Side-chain edits in a minibinder for a Streptomyces atratus tetratricopeptide repeat protein

The starting design was a helical minibinder of 67 residues, modelled with its second and third helices and their connecting loop against a tetratricopeptide repeat-containing protein from Streptomyces atratus.

Target sequence, possibly a single domain: MLYRAGASLLNAHPHSASSTYWEHMVADCERLLGSEHPHTLTARASLAAFYRQAGRTNEAIEIEEPVLTEYERLLGNEHPDTHSARDVLSRWRSAGDGLGESPL

Starting binder: MTLLEEINRAIEYVKRRPSPRNAGLLRRLELLKASLEEILAGPEEFSDDVKFAVAKLARQIIEEALR

In silico complex, binder last:
């Protein structure tokens, strides 16, 4: 029953419902597990990706920058998660600057 | 094995083993399943960044659930 209810929520307003859904997921992770918990950091990265998908690139970057900082502090510069967050930010920042090639 | 098949196996695993820890994991697994179903089979095309981040969280939670 739970996944049916979740599917109904996601289907009502796909873009809006997806963002709201992940905002709640992040808030629950922060409350229950703490802001530095790996599940919380990965949930925040997911939320940032949904914002990027919606064209809210500056907001996505604002969310992902602290995630990278926490990965660097907690996991170190060579950890795969740190590398992934750094690559994501580089691409999102370049897309904002590099839209001159193919602005859409 | 697909990620949805892995999530379904983890859900059944924790359902058969009720505890406060597994109730929390079950809630997160079911929410992730719904999100992943929309990403993979829904009408909207999602970016690789969304797919990667959601899949990464799902694998983290699956791994925790099966410990």
């Amino acid at each position: 029953m739970l996944y049916r209810a979740g599917a109904s929520l996601l289907n009502a307003h796909p873009h809006s419902a997806s963002s709201t859904y992940w905002e709640h997921m992040v808030a629950d992770c922060e409350r229950l597990l703490g802001s530095e918990h790996p599940h919380t950091l990965t949930a925040r990265a997911s939320l940032a990706a949904f914002y990027r998908q919606a064209g809210r690139t500056n907001e996505a970057i604002e969310i992902e920058e602290p995630v990278l900082t926490e990965y660097e502090r907690l996991l170190g510069n060579e950890h795969p998660d740190t590398h992934s967050a750094r690559d994501v930010l580089s691409r999102w920042r370049s897309a904002g600057d590099g839209l001159g090639e193919s602005p859409l | 094995m697909t990620l949805l098949e892995e999530i379904n196996r983890a859900i059944e695993y924790v359902k058969r083993r009720p505890s406060p820890r597994n109730a929390g994991l079950l809630r997160r697994l079911e929410l992730l399943k719904a999100s992943l179903e929309e990403i993979l089979a829904g009408p909207e095309e999602f970016s690789d960044d969304v797919k990667f981040a959601v899949a990464k969280l799902a694998r983290q939670i699956i791994e925790e659930a099966l410990r």

Binder helix 2 lay against target Y21, W22 and M25, and the loop met target F50 and Q53. Helix 3 ran across target H39, T42, S46 and A49. Binder R27, D49 and K56 formed salt bridges with target D28, R91 and D81, respectively. All structures and binding effects were computed rather than measured. Each step modified the best design so far, termed the parent sequence.

Relative to the parent sequence, E38Y+V54T in step 1 made the predicted interaction weaker. In helix 2, Y38 reached target P14, H15 and S18, whereas the glutamate had had no steady partner. In helix 3, T54 kept the valine's contact with target W22 but lost target F50. A hydroxyl may have suited this aromatic patch poorly, although the edits were not separated.

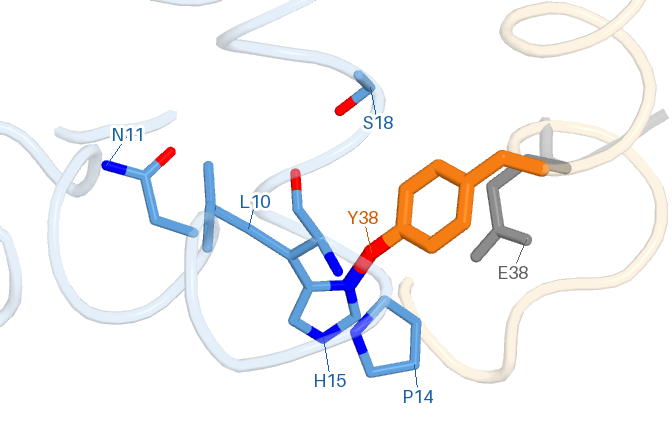
E38Y near target P14, H15 and S18, with the old side chain gray, the new one orange and target residues blue. Dashes in these pictures mark polar contacts in a single prediction; a bond that most other predictions lack is treated as absent in the text.

With Q60->F in step 2, predicted binding became much worse. The helix 3 glutamine had packed against target T42 and hydrogen-bonded to it. A phenyl ring cannot supply that bond and needs more room, but the variant could not be placed reliably, so either explanation remained an inference.

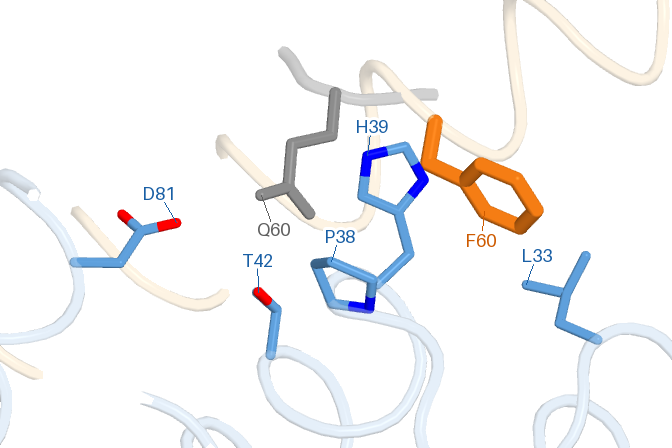
Q60F with target H39 and T42.

In step 3, F52->I was expected to leave affinity about the same. This helix 3 phenylalanine had only grazed target S84, and the isoleucine made no lasting contact, suggesting that the ring contributed little. The parent sequence was retained.

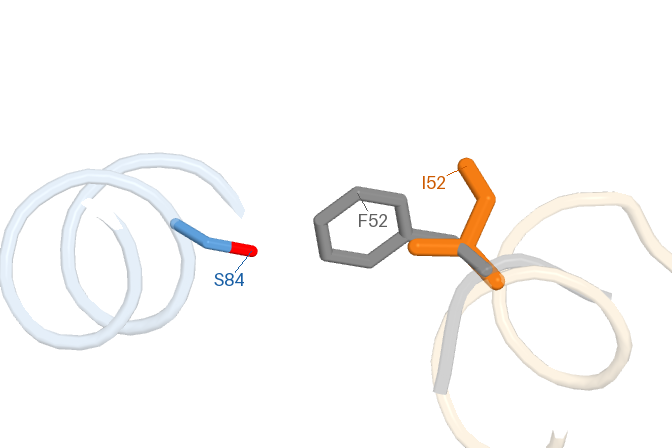
F52I beside target S84.

The likely result of K56->W in step 4 was much worse binding. The lysine in helix 3 had lain along target T42 and paired with target D81. No dependable complex was obtained with tryptophan, which removed the positive charge and put a rigid ring in place of a flexible chain.

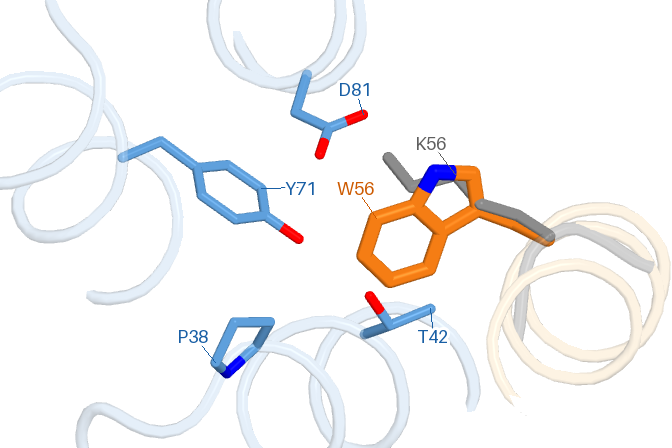
K56W overlaid on the earlier design's pose, with target T42 and D81.

Next to the parent sequence, the R27K+L32F+S35W variant of step 5 was predicted to bind worse. All these edits lay in helix 2. K27 lost the arginine's salt bridge to target D28 and sat near the positive target R31. F32 touched target W22 as leucine had, while W35 spread over target Y21, W22 and F50 but gave up the serine's hydrogen bond to W22. The added aromatic surface apparently did not offset the lost polar contacts.

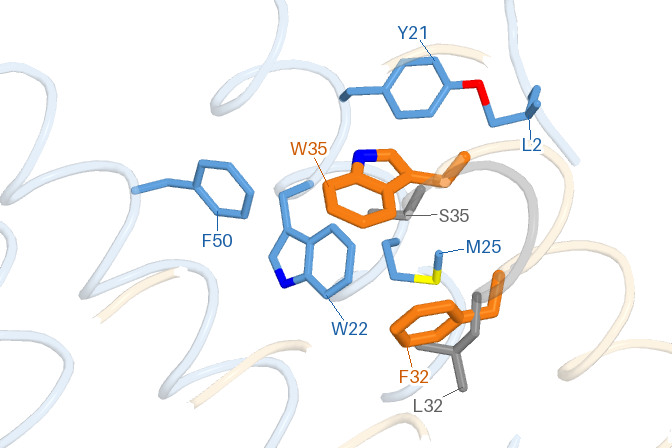
S35W and L32F with target Y21, W22 and F50, the old binder overlaid on the new pose.

After D49V+K56N+Q60N in step 6, the complex was predicted to form much less readily. These helix 3 edits removed the charges that paired with target R91 and D81 and shortened the side chain that bonded to target T42. The resulting pose was uncertain, and the loss could not be assigned to one edit.

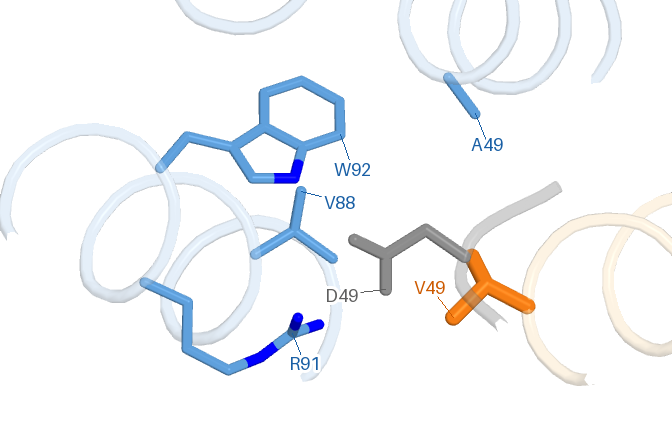
D49V overlaid on the earlier design's pose, with target R91 and W92.

In step 7, L32A+F46Y+A53F strengthened the predicted interaction and gave a new parent sequence. Binder A53 in helix 3 had touched only target S46, whereas F53 covered target A45, S46 and V88 and kept the backbone hydrogen bond. The ring plausibly filled space above these small side chains. In the loop, Y46 retained the contacts with target F50 and Q53, and in helix 2, A32 largely withdrew from target W22. The gain belonged to the set as a whole.

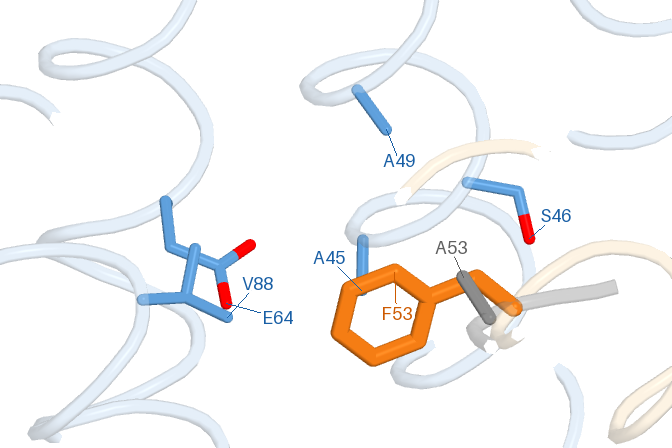
A53F with target A45, S46 and V88.

For E44Q+D49K in step 8, modelled binding fell sharply, and no trustworthy pose emerged. Binder E44 in the loop had lacked a steady partner, while D49 had bonded to target R91 and W92. Placing a positive lysine where an acid had faced arginine was therefore the likelier cause.

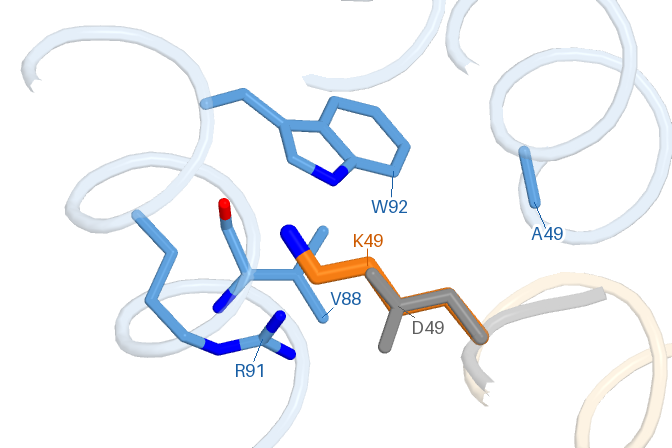
D49K overlaid on the earlier design's pose, with target R91 and W92.

The reversion Y46->F in step 9 was expected to lower affinity. The loop phenylalanine still rested on target F50 but no longer on target Q53. This edit isolated a benefit of the tyrosine hydroxyl in this background, although no hydrogen bond was seen to account for it.

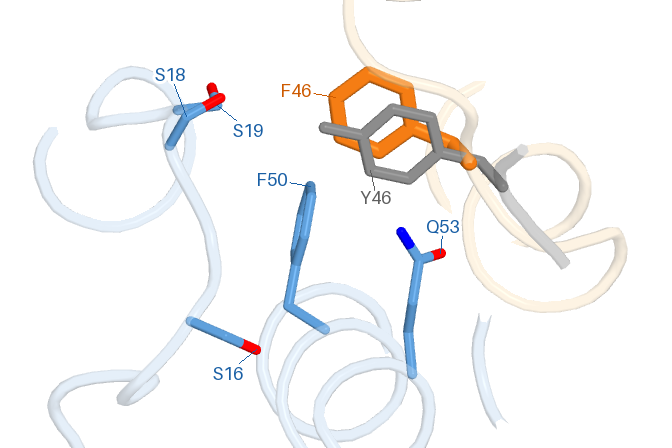
Y46F with target F50 and Q53.

For L36E+V54A in step 10, the likely outcome was better binding, and both edits were carried forward. Neither leucine nor glutamate at binder position 36, in helix 2, made steady contact. A54 kept target W22 but lost target F50. Elsewhere, binder I39 reached target W22 and binder E44 hydrogen-bonded to target Q53. A small resettling of the binder may have helped, since the edited residues gained no contacts themselves.

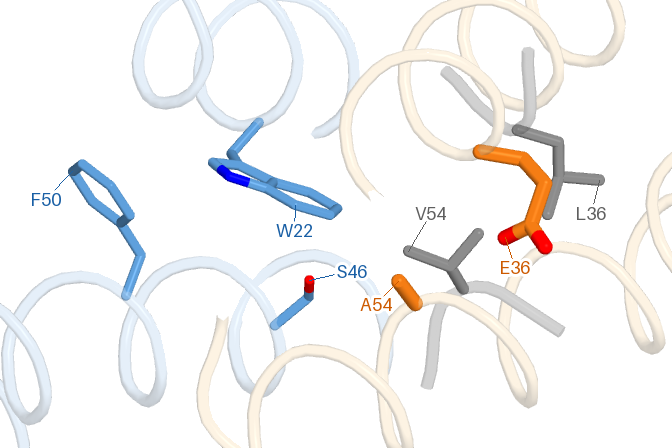
V54A and L36E, with target W22, S46 and F50.

Compared with the parent sequence, the D49E+F53L+E64K variant of step 11 was predicted to bind far worse. In helix 3, it lengthened the acid facing target R91, removed the ring over target A45, S46 and V88, and reversed the charge beside target H39. Keeping a negative charge at binder position 49 did not suffice here, but without a reliable pose the effects could not be disentangled.

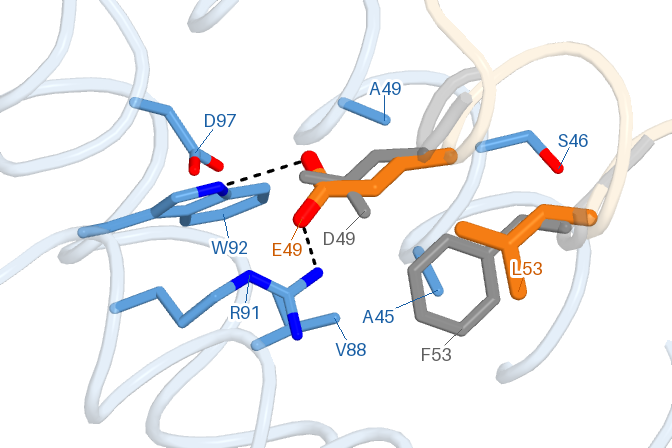
F53L and D49E with target A45, S46, V88, R91 and W92.

With R28Y+E44D in step 12, complex formation was predicted to be much less favorable. Binder R28 in helix 2 had packed against target M25 and L33, whereas the tyrosine lay on target L32 and L33, and neighboring binder R27 lost its salt bridge to target D28. In the loop, the shorter D44 lost the glutamate's bond to target Q53. Disturbed polar contacts at either site could have contributed.

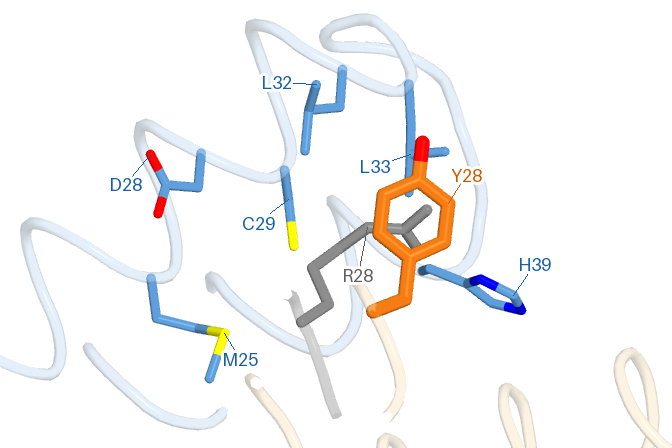
R28Y with target M25, D28, L32 and L33.

Relative to the parent sequence, E45S+D49F+F53W in step 13 made the predicted interaction much weaker. Binder S45 preserved the loop's bond to target Q53, which ran through the backbone. F49 packed against target A49, V88, W92 and P103 but lacked the aspartate's bonds to target R91 and W92. W53 kept target A45 and S46 while exchanging target V88 for T42. Hydrophobic bulk seemed a poor substitute for the charge pair.

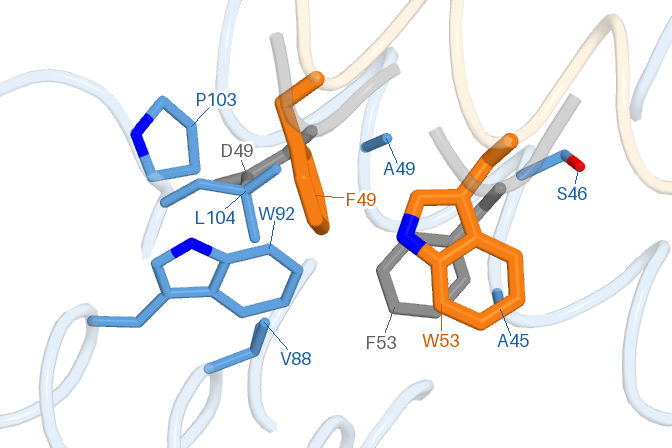
F53W and D49F with target A45, S46, V88, W92 and P103.

As for R27L+P43I in step 14, predicted binding got much worse. L27 merely brushed target Y3 and could not pair with target D28. Binder position 43 in the loop had no steady contact before or after, yet binder E44 and S47 lost hydrogen bonds to target Q53. Both the missing charge and a loop altered by the loss of proline were plausible causes.

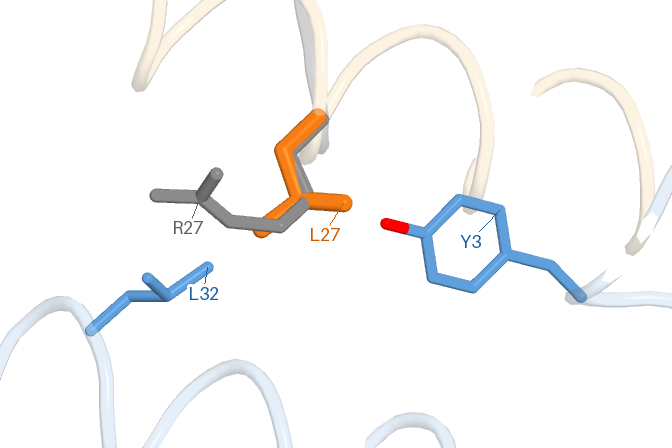
R27L with target Y3 and L32, the old binder overlaid on the new pose.

In step 15, G42A+D49A was expected to reduce affinity. Binder position 42 in the loop stayed clear of the target as either residue. The alanine at binder position 49 only skimmed target A49, leaving target R91 and W92 without the aspartate's bonds. That loss was the more direct explanation, though binder E44 also released target Q53.

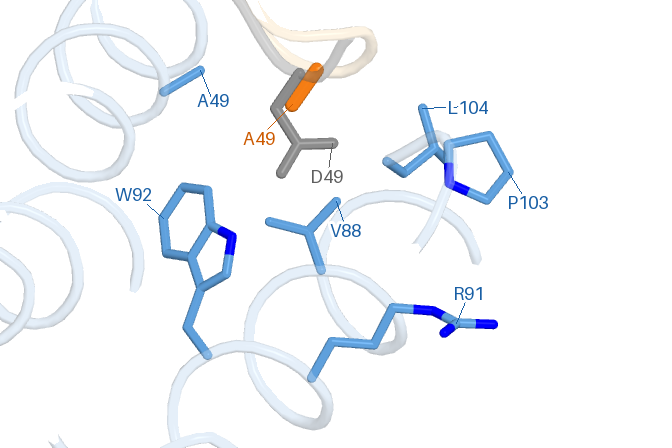
D49A with target A49, R91 and W92.

The likely effect of L31Y+E44V+F53K in step 16 was much worse binding. In helix 2, Y31 kept the leucine's contacts with target H24 and M25, while V44 lost the loop's side-chain bond to target Q53. K53 stayed on target A45 and S46 but no longer reached target V88, and binder D49 disengaged from target R91 and W92. A charge on this largely nonpolar patch may have unsettled the adjacent salt bridge.

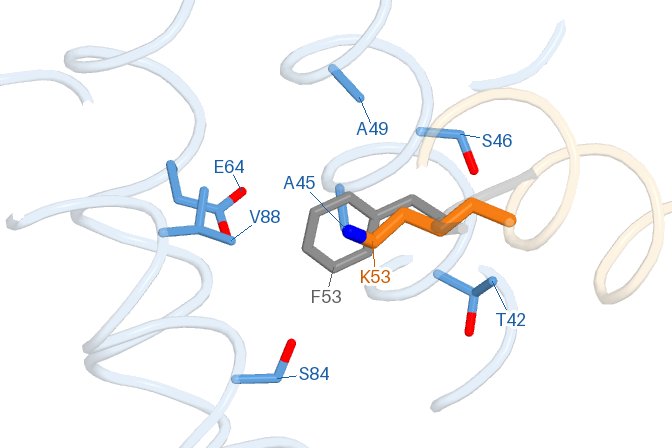
F53K with target A45, S46 and V88.

Next to the parent sequence, the L57->A variant of step 17 was predicted to bind better, and it became the new parent. The helix 3 leucine had touched target M25, H39, T42 and A43, whereas alanine touched target W22 and T42. Binder L31 regained target Y21, and binder S35 recovered its hydrogen bond to target W22. Trimming this central side chain probably let helix 2 seat more favorably.

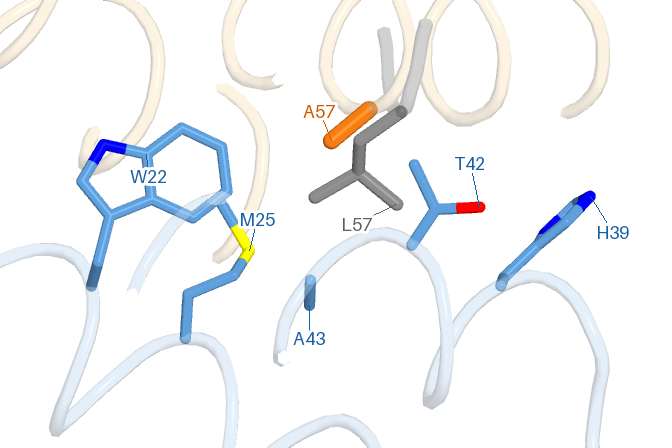
L57A with target W22, M25, H39, T42 and A43.

After G42A+A54V in step 18, the complex was predicted to form more readily, and both edits were kept. Binder A42 again made no steady contact, while the restored V54 reached target F50 as well as W22. Binder F53 regained its backbone bond to target S46, and binder E64 hydrogen-bonded to target H39. Valine may have fitted better once binder position 57 was small, but its effect was not separated from that of A42.

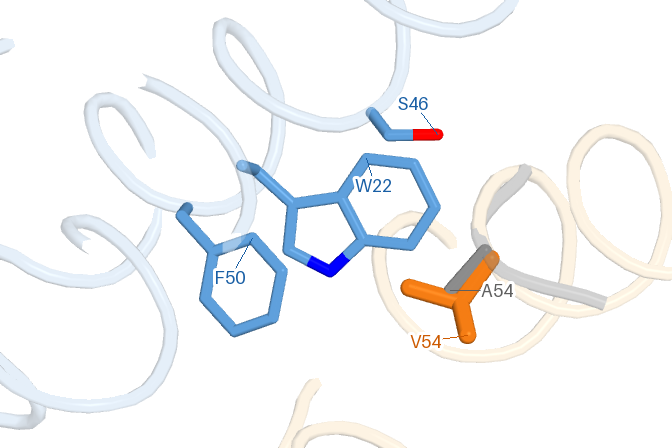
A54V with target W22, S46 and F50.

The step 18 design was the best overall, with a confidently modelled interface and much better predicted binding than the start. It carried L32A, L36E, G42A, F46Y, A53F and L57A.

Final binder: MTLLEEINRAIEYVKRRPSPRNAGLLRRLELAKASEEEILAAPEEYSDDVKFFVAKAARQIIEEALR

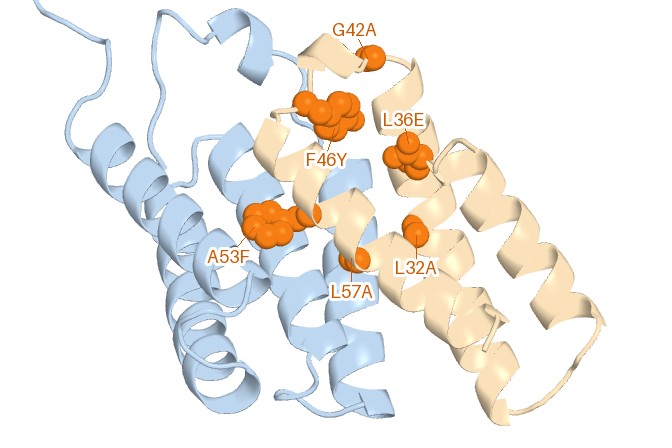
The final complex, with the target pale blue, the binder pale orange and side chains that differ from the start as orange spheres.

Overall, the predictions favored a fitted hydrophobic center bordered by specific polar contacts. On the binder, these were D49 against target R91 and W92, K56 against target D81, Q60 against target T42, and R27 against target D28. Every variant replacing one of them fared worse, although only positions 56 and 60 were tested alone.

In the center, the predictions favored binder F53 over target A45, S46 and V88, Y46 against target F50, and a small A57 beside target W22 and T42. A compact nonpolar residue suited binder position 54, with alanine or valine preferred according to context. Binder L31 and S35 completed the contact with target Y21, W22 and M25. The predictions argued against trading polar partners for large rings, placing a positive charge opposite target R91, or assuming that a bigger side chain with more contacts would bind better.